Target, a DNA-binding NtrC-family response regulator from an unclassified Rhodanobacter (possibly one domain of it): MANLAILIVEDQPDVRDSIERMVEQWPHVDVHSAEGFLSAAISINAMQRLDLLLSDLYFPDEMNGIDIADLAVRTHAEVAIVLFSADRQADIEGMREDYEFMQKPFNQEQLTVHVDNAFSKLRTSAEWLLGLSARDDFSLH
Starting binder, a nanobody of 115 residues: EVQLVESGGGLVQAGESLRLSCAASGSITHIGLAGWYRQPPGKQREGVAAIDGDDDTAYAESVKGRFAISKANAKNTVYLQMNSLRPEDTAVYYCKVIFLRFDYWGQGTQVTVSS

We begin with the site. The nanobody sits against two helical stretches of the target, one around Thr112 to Arg123 and one around Ala126 to Leu130, with the target's first residues and the loop at Trp26 to His28 close by. Most of the contact comes from the binder's three variable loops, CDR1, CDR2 and CDR3. Binder residues are numbered straight along the chain, not by an antibody scheme. In the starting model, Phe99, Leu100 and Phe102 of CDR3 lie against largely nonpolar surface, while Asp52 of CDR2 hydrogen-bonds to the backbone of the target's Ala126. Every structure and every outcome below is computed by a structure prediction model, whose interface scores are compared; nothing has been measured. Each variant is built on the best design so far, which we call the baseline.

The first variant carries two substitutions, alanine 34 to isoleucine in CDR1 and isoleucine 51 to phenylalanine in CDR2. Ala34 only grazes the target's Leu129, and Ile51 only grazes Ala126. Versus the baseline, this pair is predicted to bind equally well, so the baseline stays. Ile34 still just reaches Leu129, and Phe51 now touches Leu129 as well as Ala126. Both positions lie at the margin of the interface, which probably explains why added bulk changes so little.

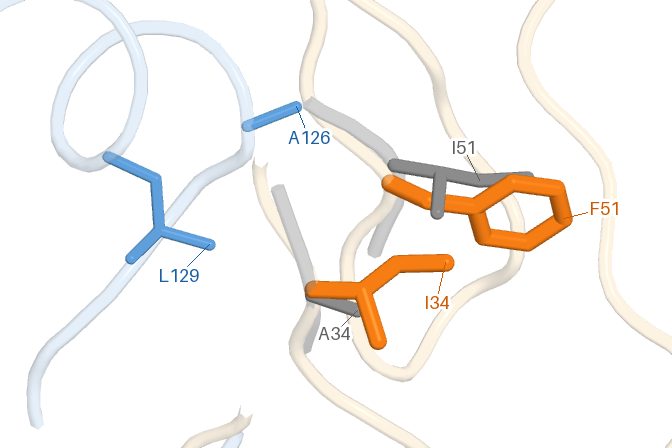
Isoleucine 51 to phenylalanine and alanine 34 to isoleucine, with the old side chains in gray, the new ones in orange, and the target's Ala126 and Leu129 in blue. Throughout, dashed lines are the polar contacts of just the one model drawn; the text counts only contacts that most of the models share.

The next variant combines histidine 30 to tyrosine and glycine 32 to leucine in CDR1 with phenylalanine 99 to tryptophan in CDR3. His30 rests on the target's Val113 and Asp116, Gly32 lightly meets Asp116, and Phe99 lies against Thr112 and Asp116. The binder bearing all three is predicted to underperform the baseline by a wide margin, and none is kept. The model finds no reliable placement for it, so there are no new contacts to read. Three larger side chains in one neighborhood may crowd it, but the blame cannot be divided.

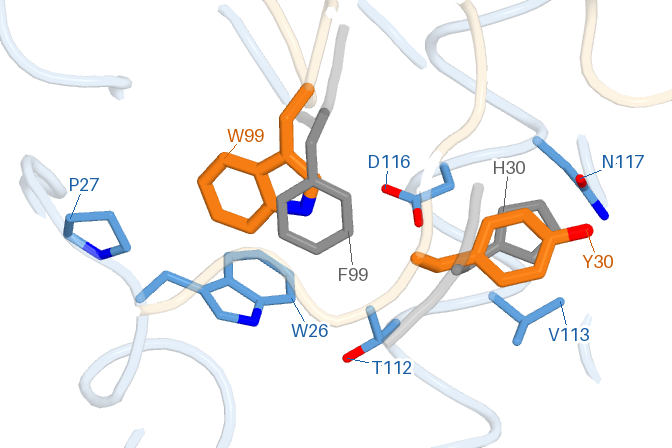
Phenylalanine 99 to tryptophan and histidine 30 to tyrosine, near the target's Trp26, Pro27, Thr112, Val113, Asp116 and Asn117.

Now take histidine 30 to tryptophan with phenylalanine 102 to methionine, the latter in CDR3. His30 has the contacts just described; Phe102 covers the target's Met1, Leu4 and His28. The predicted binding call for this pair against the target is no change, and the baseline stands. Trp30 keeps both Val113 and Asp116, while Met102 keeps Met1 and His28 but gives up Leu4. Methionine is also nonpolar, which likely lets it stand in for phenylalanine here.

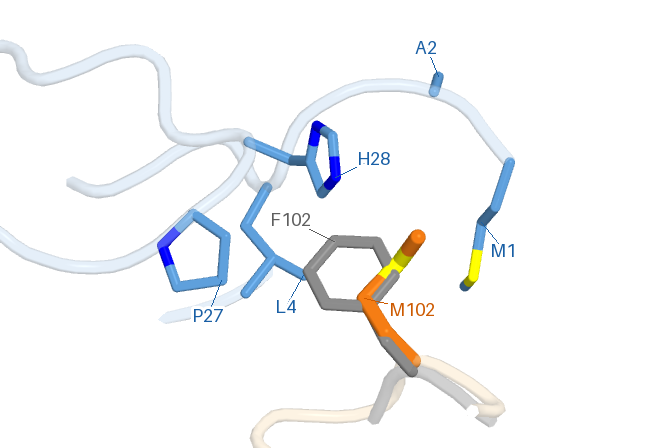
Phenylalanine 102 to methionine, beside the target's Met1, Ala2, Leu4, Pro27 and His28.

Consider aspartate 56 to glycine in CDR2 together with arginine 101 to methionine in CDR3. Asp56 makes slight contact with the target's Ala126. Arg101 reaches Leu4 and Phe119 and forms a salt bridge with the target's Asp51, though the target's Arg49, of like charge, is also near. Predicted outcome: a plain loss of affinity, with neither substitution kept. No trustworthy pose emerges. Methionine carries no charge and cannot form that salt bridge, a plausible part of the cost.

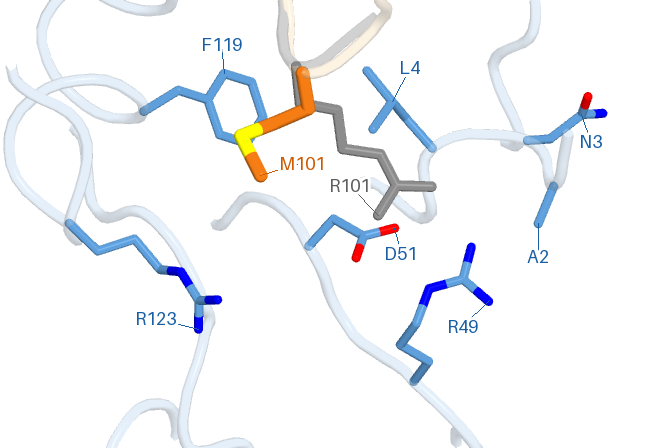
Arginine 101 to methionine, with the target's Ala2, Asn3, Leu4, Arg49, Asp51, Phe119 and Arg123.

The same arginine changes again in a trio: serine 27 to alanine, arginine 101 to proline and phenylalanine 102 to leucine. Ser27 of CDR1 just touches the target's Pro27; Arg101 and Phe102 have the contacts already given. With these three, the binder is predicted to hold the target much more loosely, and the baseline is unchanged. Again the model cannot place the variant with confidence. Proline, like methionine, has no charge to offer Asp51, but the other two substitutions may share the blame.

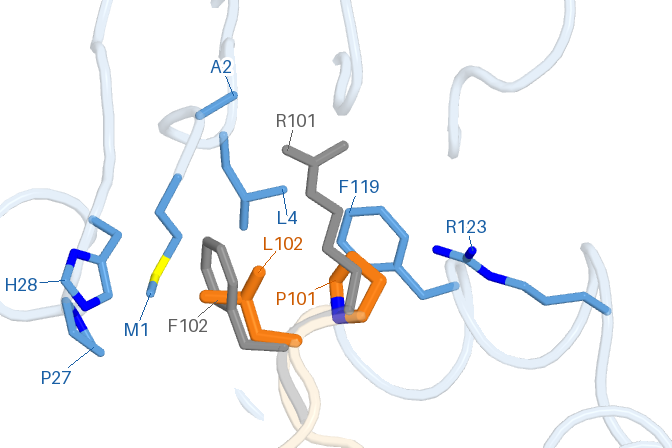
Arginine 101 to proline and phenylalanine 102 to leucine, near the target's Met1, Ala2, Leu4, Pro27, His28, Phe119 and Arg123.

Here phenylalanine 99 to tryptophan returns, this time with aspartate 103 to glutamate, also in CDR3. Phe99 sits on Thr112 and Asp116, and Asp103 comes just within reach of the target's Arg123. One would expect this variant, compared with the baseline, to bind the target more weakly, so it is set aside. The pose is too uncertain to interpret. Glutamate keeps the negative charge of aspartate, so the larger ring at 99 is the likelier suspect, though not an isolated one.

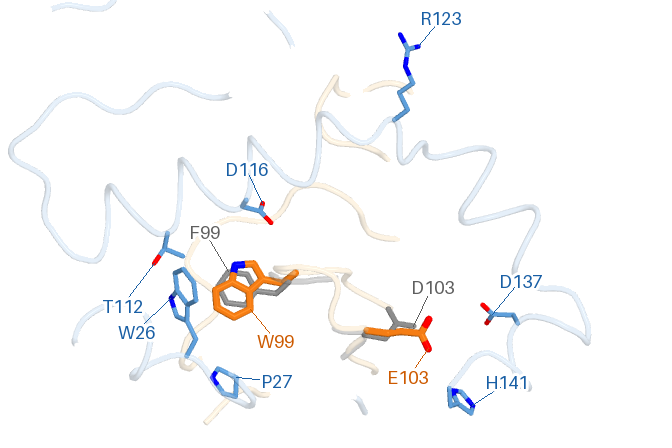
Phenylalanine 99 to tryptophan and aspartate 103 to glutamate, with the target's Trp26, Pro27, Thr112, Asp116, Arg123, Asp137 and His141.

The next trio is serine 27 to threonine, glycine 32 to valine and phenylalanine 102 to histidine. In the baseline, Ser27 and Gly32 touch Pro27 and Asp116 only lightly, whereas Phe102 covers Met1, Leu4 and His28. Versus the baseline, the trio is predicted to bind equally well, and the baseline remains. Thr27 settles more fully on the target's Pro27, Val32 lightly meets Asp116, Asn117 and Ser120, and His102 retains all three of its neighbors. Against that, the binder's Leu33 and Lys96 both lose Leu129. Histidine is also aromatic, which may be why it substitutes well at 102.

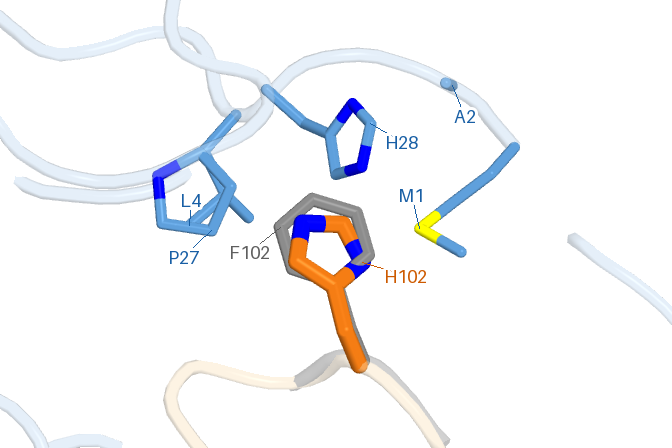
Phenylalanine 102 to histidine, over the target's Met1, Ala2, Leu4, Pro27 and His28.

Leucine 33 to methionine, phenylalanine 99 to tyrosine and arginine 101 to methionine come together next. Leu33 of CDR1 lies on the target's Leu129; Phe99 meets Thr112 and Asp116; Arg101 has its salt bridge with Asp51. The binder bearing these three is predicted to fall far short of the baseline, which stays in place. There is no dependable pose. The lost charge at 101 may contribute, but the trio does not separate the effects.

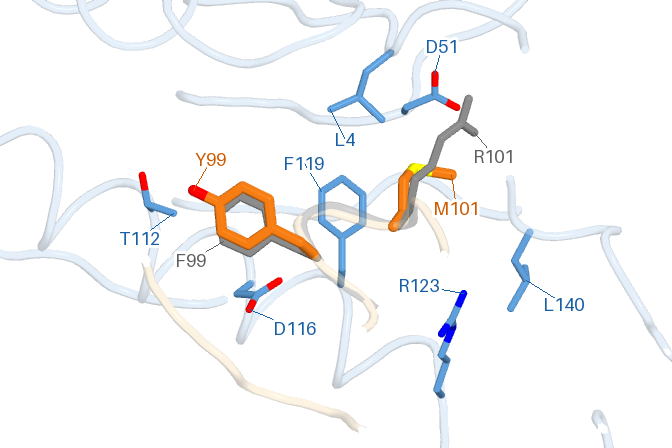
Arginine 101 to methionine and phenylalanine 99 to tyrosine, near the target's Leu4, Asp51, Thr112, Asp116, Phe119, Arg123 and Leu140.

We turn to tyrosine 59 to glycine in CDR2 with leucine 100 to isoleucine in CDR3. Tyr59 brushes the target's Leu130. Leu100 is far more engaged: its side chain lies among Trp26, Val115, Asp116 and Phe119, and its backbone hydrogen-bonds to Asp116. The predicted binding call for this pair is a loss, and neither is carried forward. The model offers no firm placement. Isoleucine is as nonpolar as leucine but differently branched, so shape may matter at 100; losing the tyrosine ring is an equally open explanation.

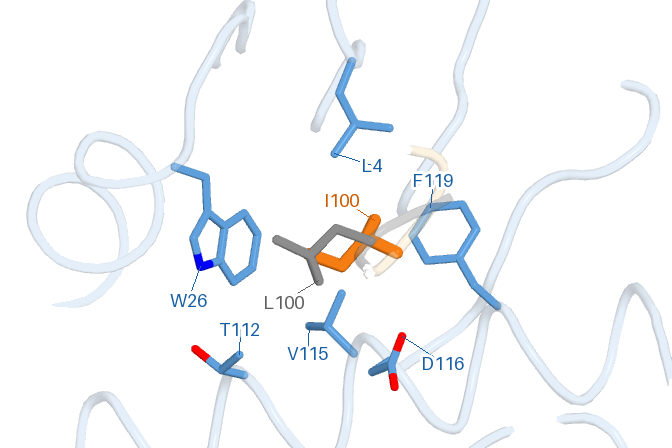
Leucine 100 to isoleucine, among the target's Leu4, Trp26, Thr112, Val115, Asp116 and Phe119.

In the following variant, glycine 32 becomes asparagine and arginine 101 becomes aspartate. Gly32 has only its slight contact with Asp116, and Arg101 has its salt bridge with Asp51 and its uneasy neighbor Arg49. Predicted outcome: a plain gain of affinity, and both substitutions enter the baseline. Asn32 hydrogen-bonds to the target's Asp116, Asn117 and Ser120, while Asp101 forms a salt bridge with Arg123 and stays against Phe119. A negative side chain suits the positive Arg123, a likely contributor alongside the new polar contacts of Asn32.

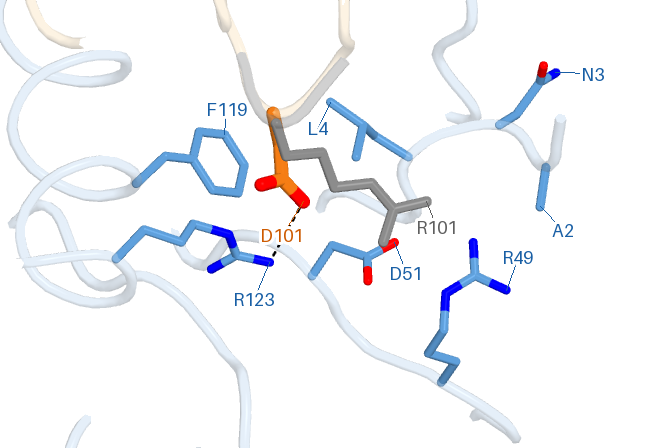
Arginine 101 to aspartate, with the target's Ala2, Asn3, Leu4, Arg49, Asp51, Phe119 and Arg123.

From this new baseline come leucine 33 to aspartate and glycine 53 to asparagine, the second in CDR2. Leu33 now rests on the target's Ser120, and Gly53 makes no steady contact. With this pair, the binder is predicted to hold the target more tightly, and both join the baseline. Asp33 hydrogen-bonds to Ser120 and also lies against Leu129; Asn53 lightly touches Asn117 and Ser120. Asn32 gives up its contacts with Ser120 in exchange. An aspartate can hydrogen-bond to a serine where a leucine cannot, which probably helps.

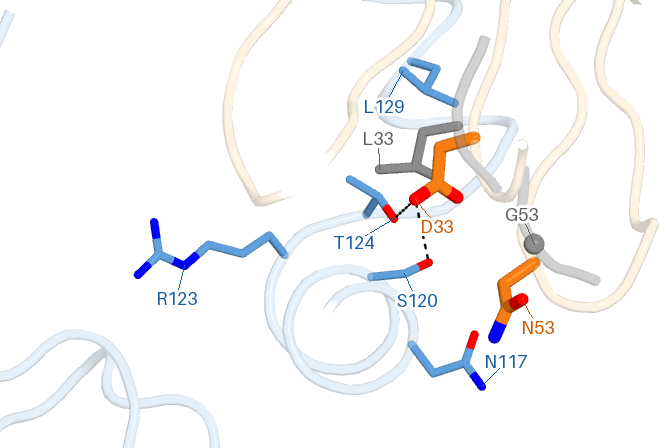
Leucine 33 to aspartate and glycine 53 to asparagine, facing the target's Asn117, Ser120, Arg123, Thr124 and Leu129.

Next, alanine 50 to proline in CDR2 is paired with isoleucine 98 to alanine in CDR3. Ala50 fits against the target's Ala126, Leu129 and Leu130, and Ile98 against Trp128 and Leu129. One would expect this variant, compared with the baseline, to bind the target much more weakly, so the baseline holds. The pose shifts: Pro50 meets Ser125 and Leu129, Ala98 meets Arg123 and Trp128, and Asp52 loses its hydrogen bond to the backbone of Ala126. Alanine offers less nonpolar surface than isoleucine, a probable but unisolated cause.

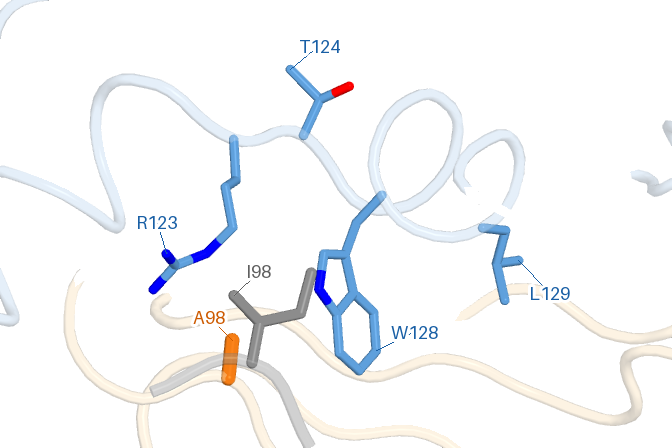
Isoleucine 98 to alanine, near the target's Arg123, Thr124, Trp128 and Leu129.

CDR3 changes twice in the next variant, lysine 96 to arginine and leucine 100 to lysine. Lys96 scarcely contacts Leu129, while Leu100 occupies its nonpolar setting of Trp26, Thr112 and Val115, with Asp116 bonded to its backbone. Versus the baseline, this pair is predicted to bind far worse, and neither is kept. No reliable pose results. Arginine preserves the charge of lysine at 96, so the likelier problem is a charged side chain placed among nonpolar neighbors at 100.

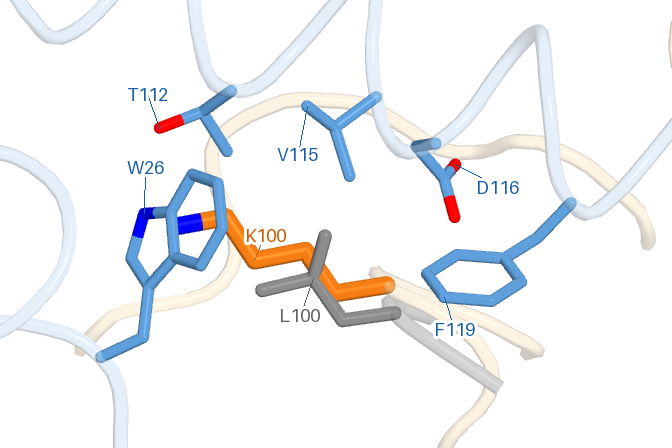
Leucine 100 to lysine, with the variant laid onto the earlier design's pose, near the target's Trp26, Thr112, Val115, Asp116 and Phe119.

Leucine 100 to isoleucine is tried again, now with aspartate 52 to glycine. Asp52 touches Ser125 and Ala126 and hydrogen-bonds to the latter's backbone; Leu100 is as before. The binder bearing both is predicted to underperform the baseline, which goes on unchanged. Ile100 keeps the backbone hydrogen bond to Asp116 and most of its neighbors, but Gly52 only skims Ala126 and Leu129, and the salt bridge between Asp101 and Arg123 disappears. Glycine has no side chain with which to replace the lost hydrogen bond, a reasonable partial explanation.

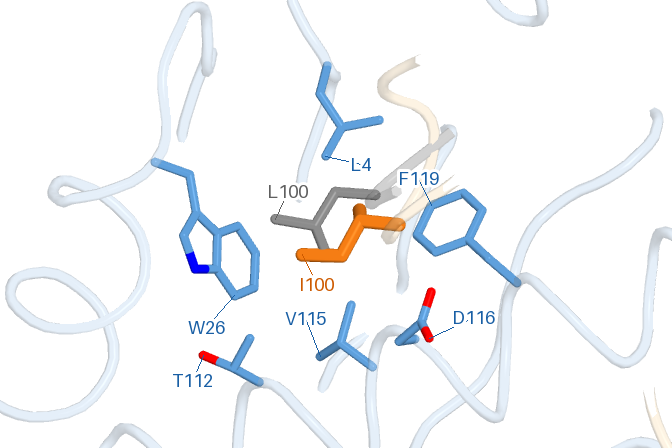
Leucine 100 to isoleucine, with the target's Leu4, Trp26, Thr112, Val115, Asp116 and Phe119.

The next pair is aspartate 33 to leucine and isoleucine 98 to glutamate. Asp33 hydrogen-bonds to Ser120 and lies on Leu129; Ile98 covers Trp128 and Leu129. The predicted binding call for this pair is a loss, and the baseline keeps both original residues. The binder shifts on the target: Leu33 moves to Arg123 and Trp128, Glu98 holds only Trp128, and Asp52 loses Ala126. Leucine cannot make the hydrogen bond that aspartate made, and that may account for some of the loss.

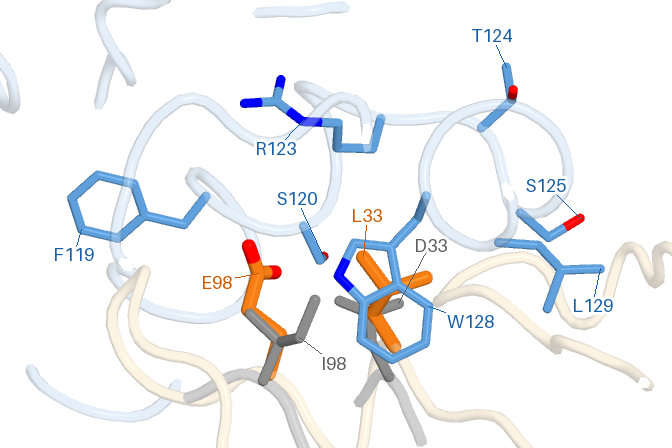
Isoleucine 98 to glutamate and aspartate 33 to leucine, around the target's Phe119, Ser120, Arg123, Thr124, Ser125, Trp128 and Leu129.

Three neighboring CDR2 residues change next: isoleucine 51 to leucine, aspartate 52 to glutamine and asparagine 53 to serine. Ile51 lightly touches Ala126 and Leu129, Asp52 bonds to the backbone of Ala126, and Asn53 skims Asn117 and Ser120. Predicted outcome: a plain gain of affinity, and all three enter the baseline. Gln52 hydrogen-bonds to Ser120, including its backbone, and still rests on Ser125 and Ala126. The binder's Asp56 takes over a hydrogen bond to the backbone of Ala126. Leu51 retains only a light touch on Leu129, and Ser53 has no steady contact. The longer, polar glutamine is the likeliest source of the gain, though the trio was not separated.

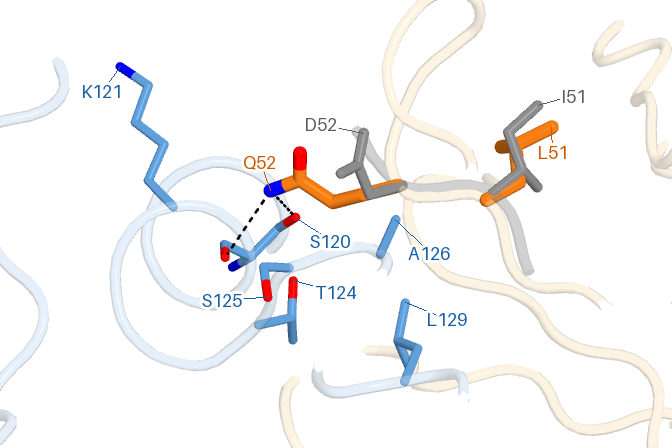
Aspartate 52 to glutamine and isoleucine 51 to leucine, with the target's Ser120, Lys121, Thr124, Ser125, Ala126 and Leu129.

The last variant combines aspartate 33 to isoleucine, leucine 51 to isoleucine and glutamine 52 to aspartate. Asp33 now hydrogen-bonds to both Ser120 and Thr124, Leu51 grazes Leu129, and Gln52 holds Ser120. With these three, the binder is predicted to grip the target much more loosely, so the baseline is final. Ile33 lies against Ser120, Arg123 and Leu129 without hydrogen bonds, Asp52 returns to the backbone of Ala126, and Asp56 loses its hold there. Replacing a hydrogen-bonding side chain with a nonpolar one at 33 probably costs affinity, with the change at 52 a possible partner.

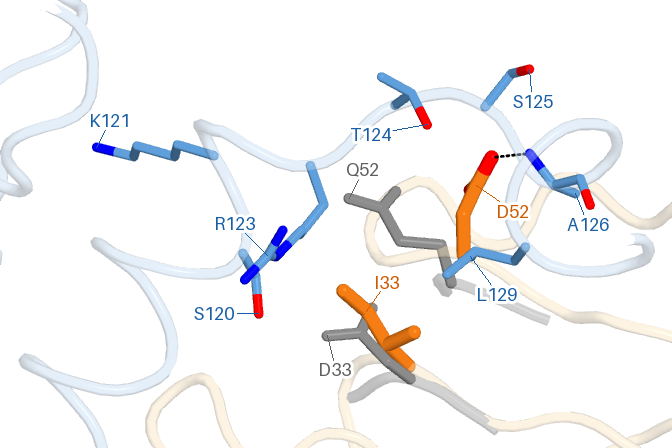
Glutamine 52 to aspartate and aspartate 33 to isoleucine, near the target's Ser120, Lys121, Arg123, Thr124, Ser125, Ala126 and Leu129.

The best design overall is therefore the one with Asn32, Asp33, Leu51, Gln52, Ser53 and Asp101, predicted to bind far better than the start: EVQLVESGGGLVQAGESLRLSCAASGSITHINDAGWYRQPPGKQREGVAALQSDDDTAYAESVKGRFAISKANAKNTVYLQMNSLRPEDTAVYYCKVIFLDFDYWGQGTQVTVSS

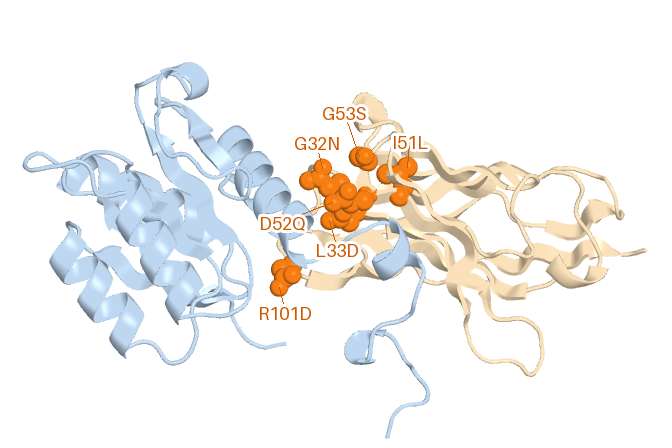
The whole final complex, target in pale blue and binder in pale orange, with the side chains that differ from the start as orange spheres.

What, then, does this target want from a binder? Every variant here changed at least two residues, so these lessons are what the predictions favor, not proofs about single positions. Along the target's helix from Asp116 to Arg123 and the turn after it, they favor polar side chains in CDR1 and CDR2: asparagine at 32, aspartate at 33 and glutamine at 52, hydrogen-bonding to Asp116, Asn117, Ser120 and Thr124. Nonpolar replacements for Asp33 appear only in losing variants, whereas valine at 32 was tolerated in the early baseline. At 101, aspartate suits Arg123, while uncharged methionine and proline appear only in losses.

Elsewhere the surface asks for nonpolar contact. Leucine at 100 belongs among Trp26, Val115 and their neighbors; lysine there coincides with a large loss, and even isoleucine appears only in losses. Isoleucine at 98 serves Trp128 and Leu129 better than alanine or glutamate seems to, and small Ala50 fits nearby where proline came with a large loss. Phenylalanine at 99 is best left alone, since tryptophan and tyrosine both accompany losses. Position 102 is more forgiving: methionine and histidine were each tolerated beside Met1 and His28, though leucine was part of a failing trio. The things to avoid, then, are charge in the nonpolar pocket around 100, loss of the hydrogen-bonding side chain at 33, and loss of the negative charge that meets Arg123.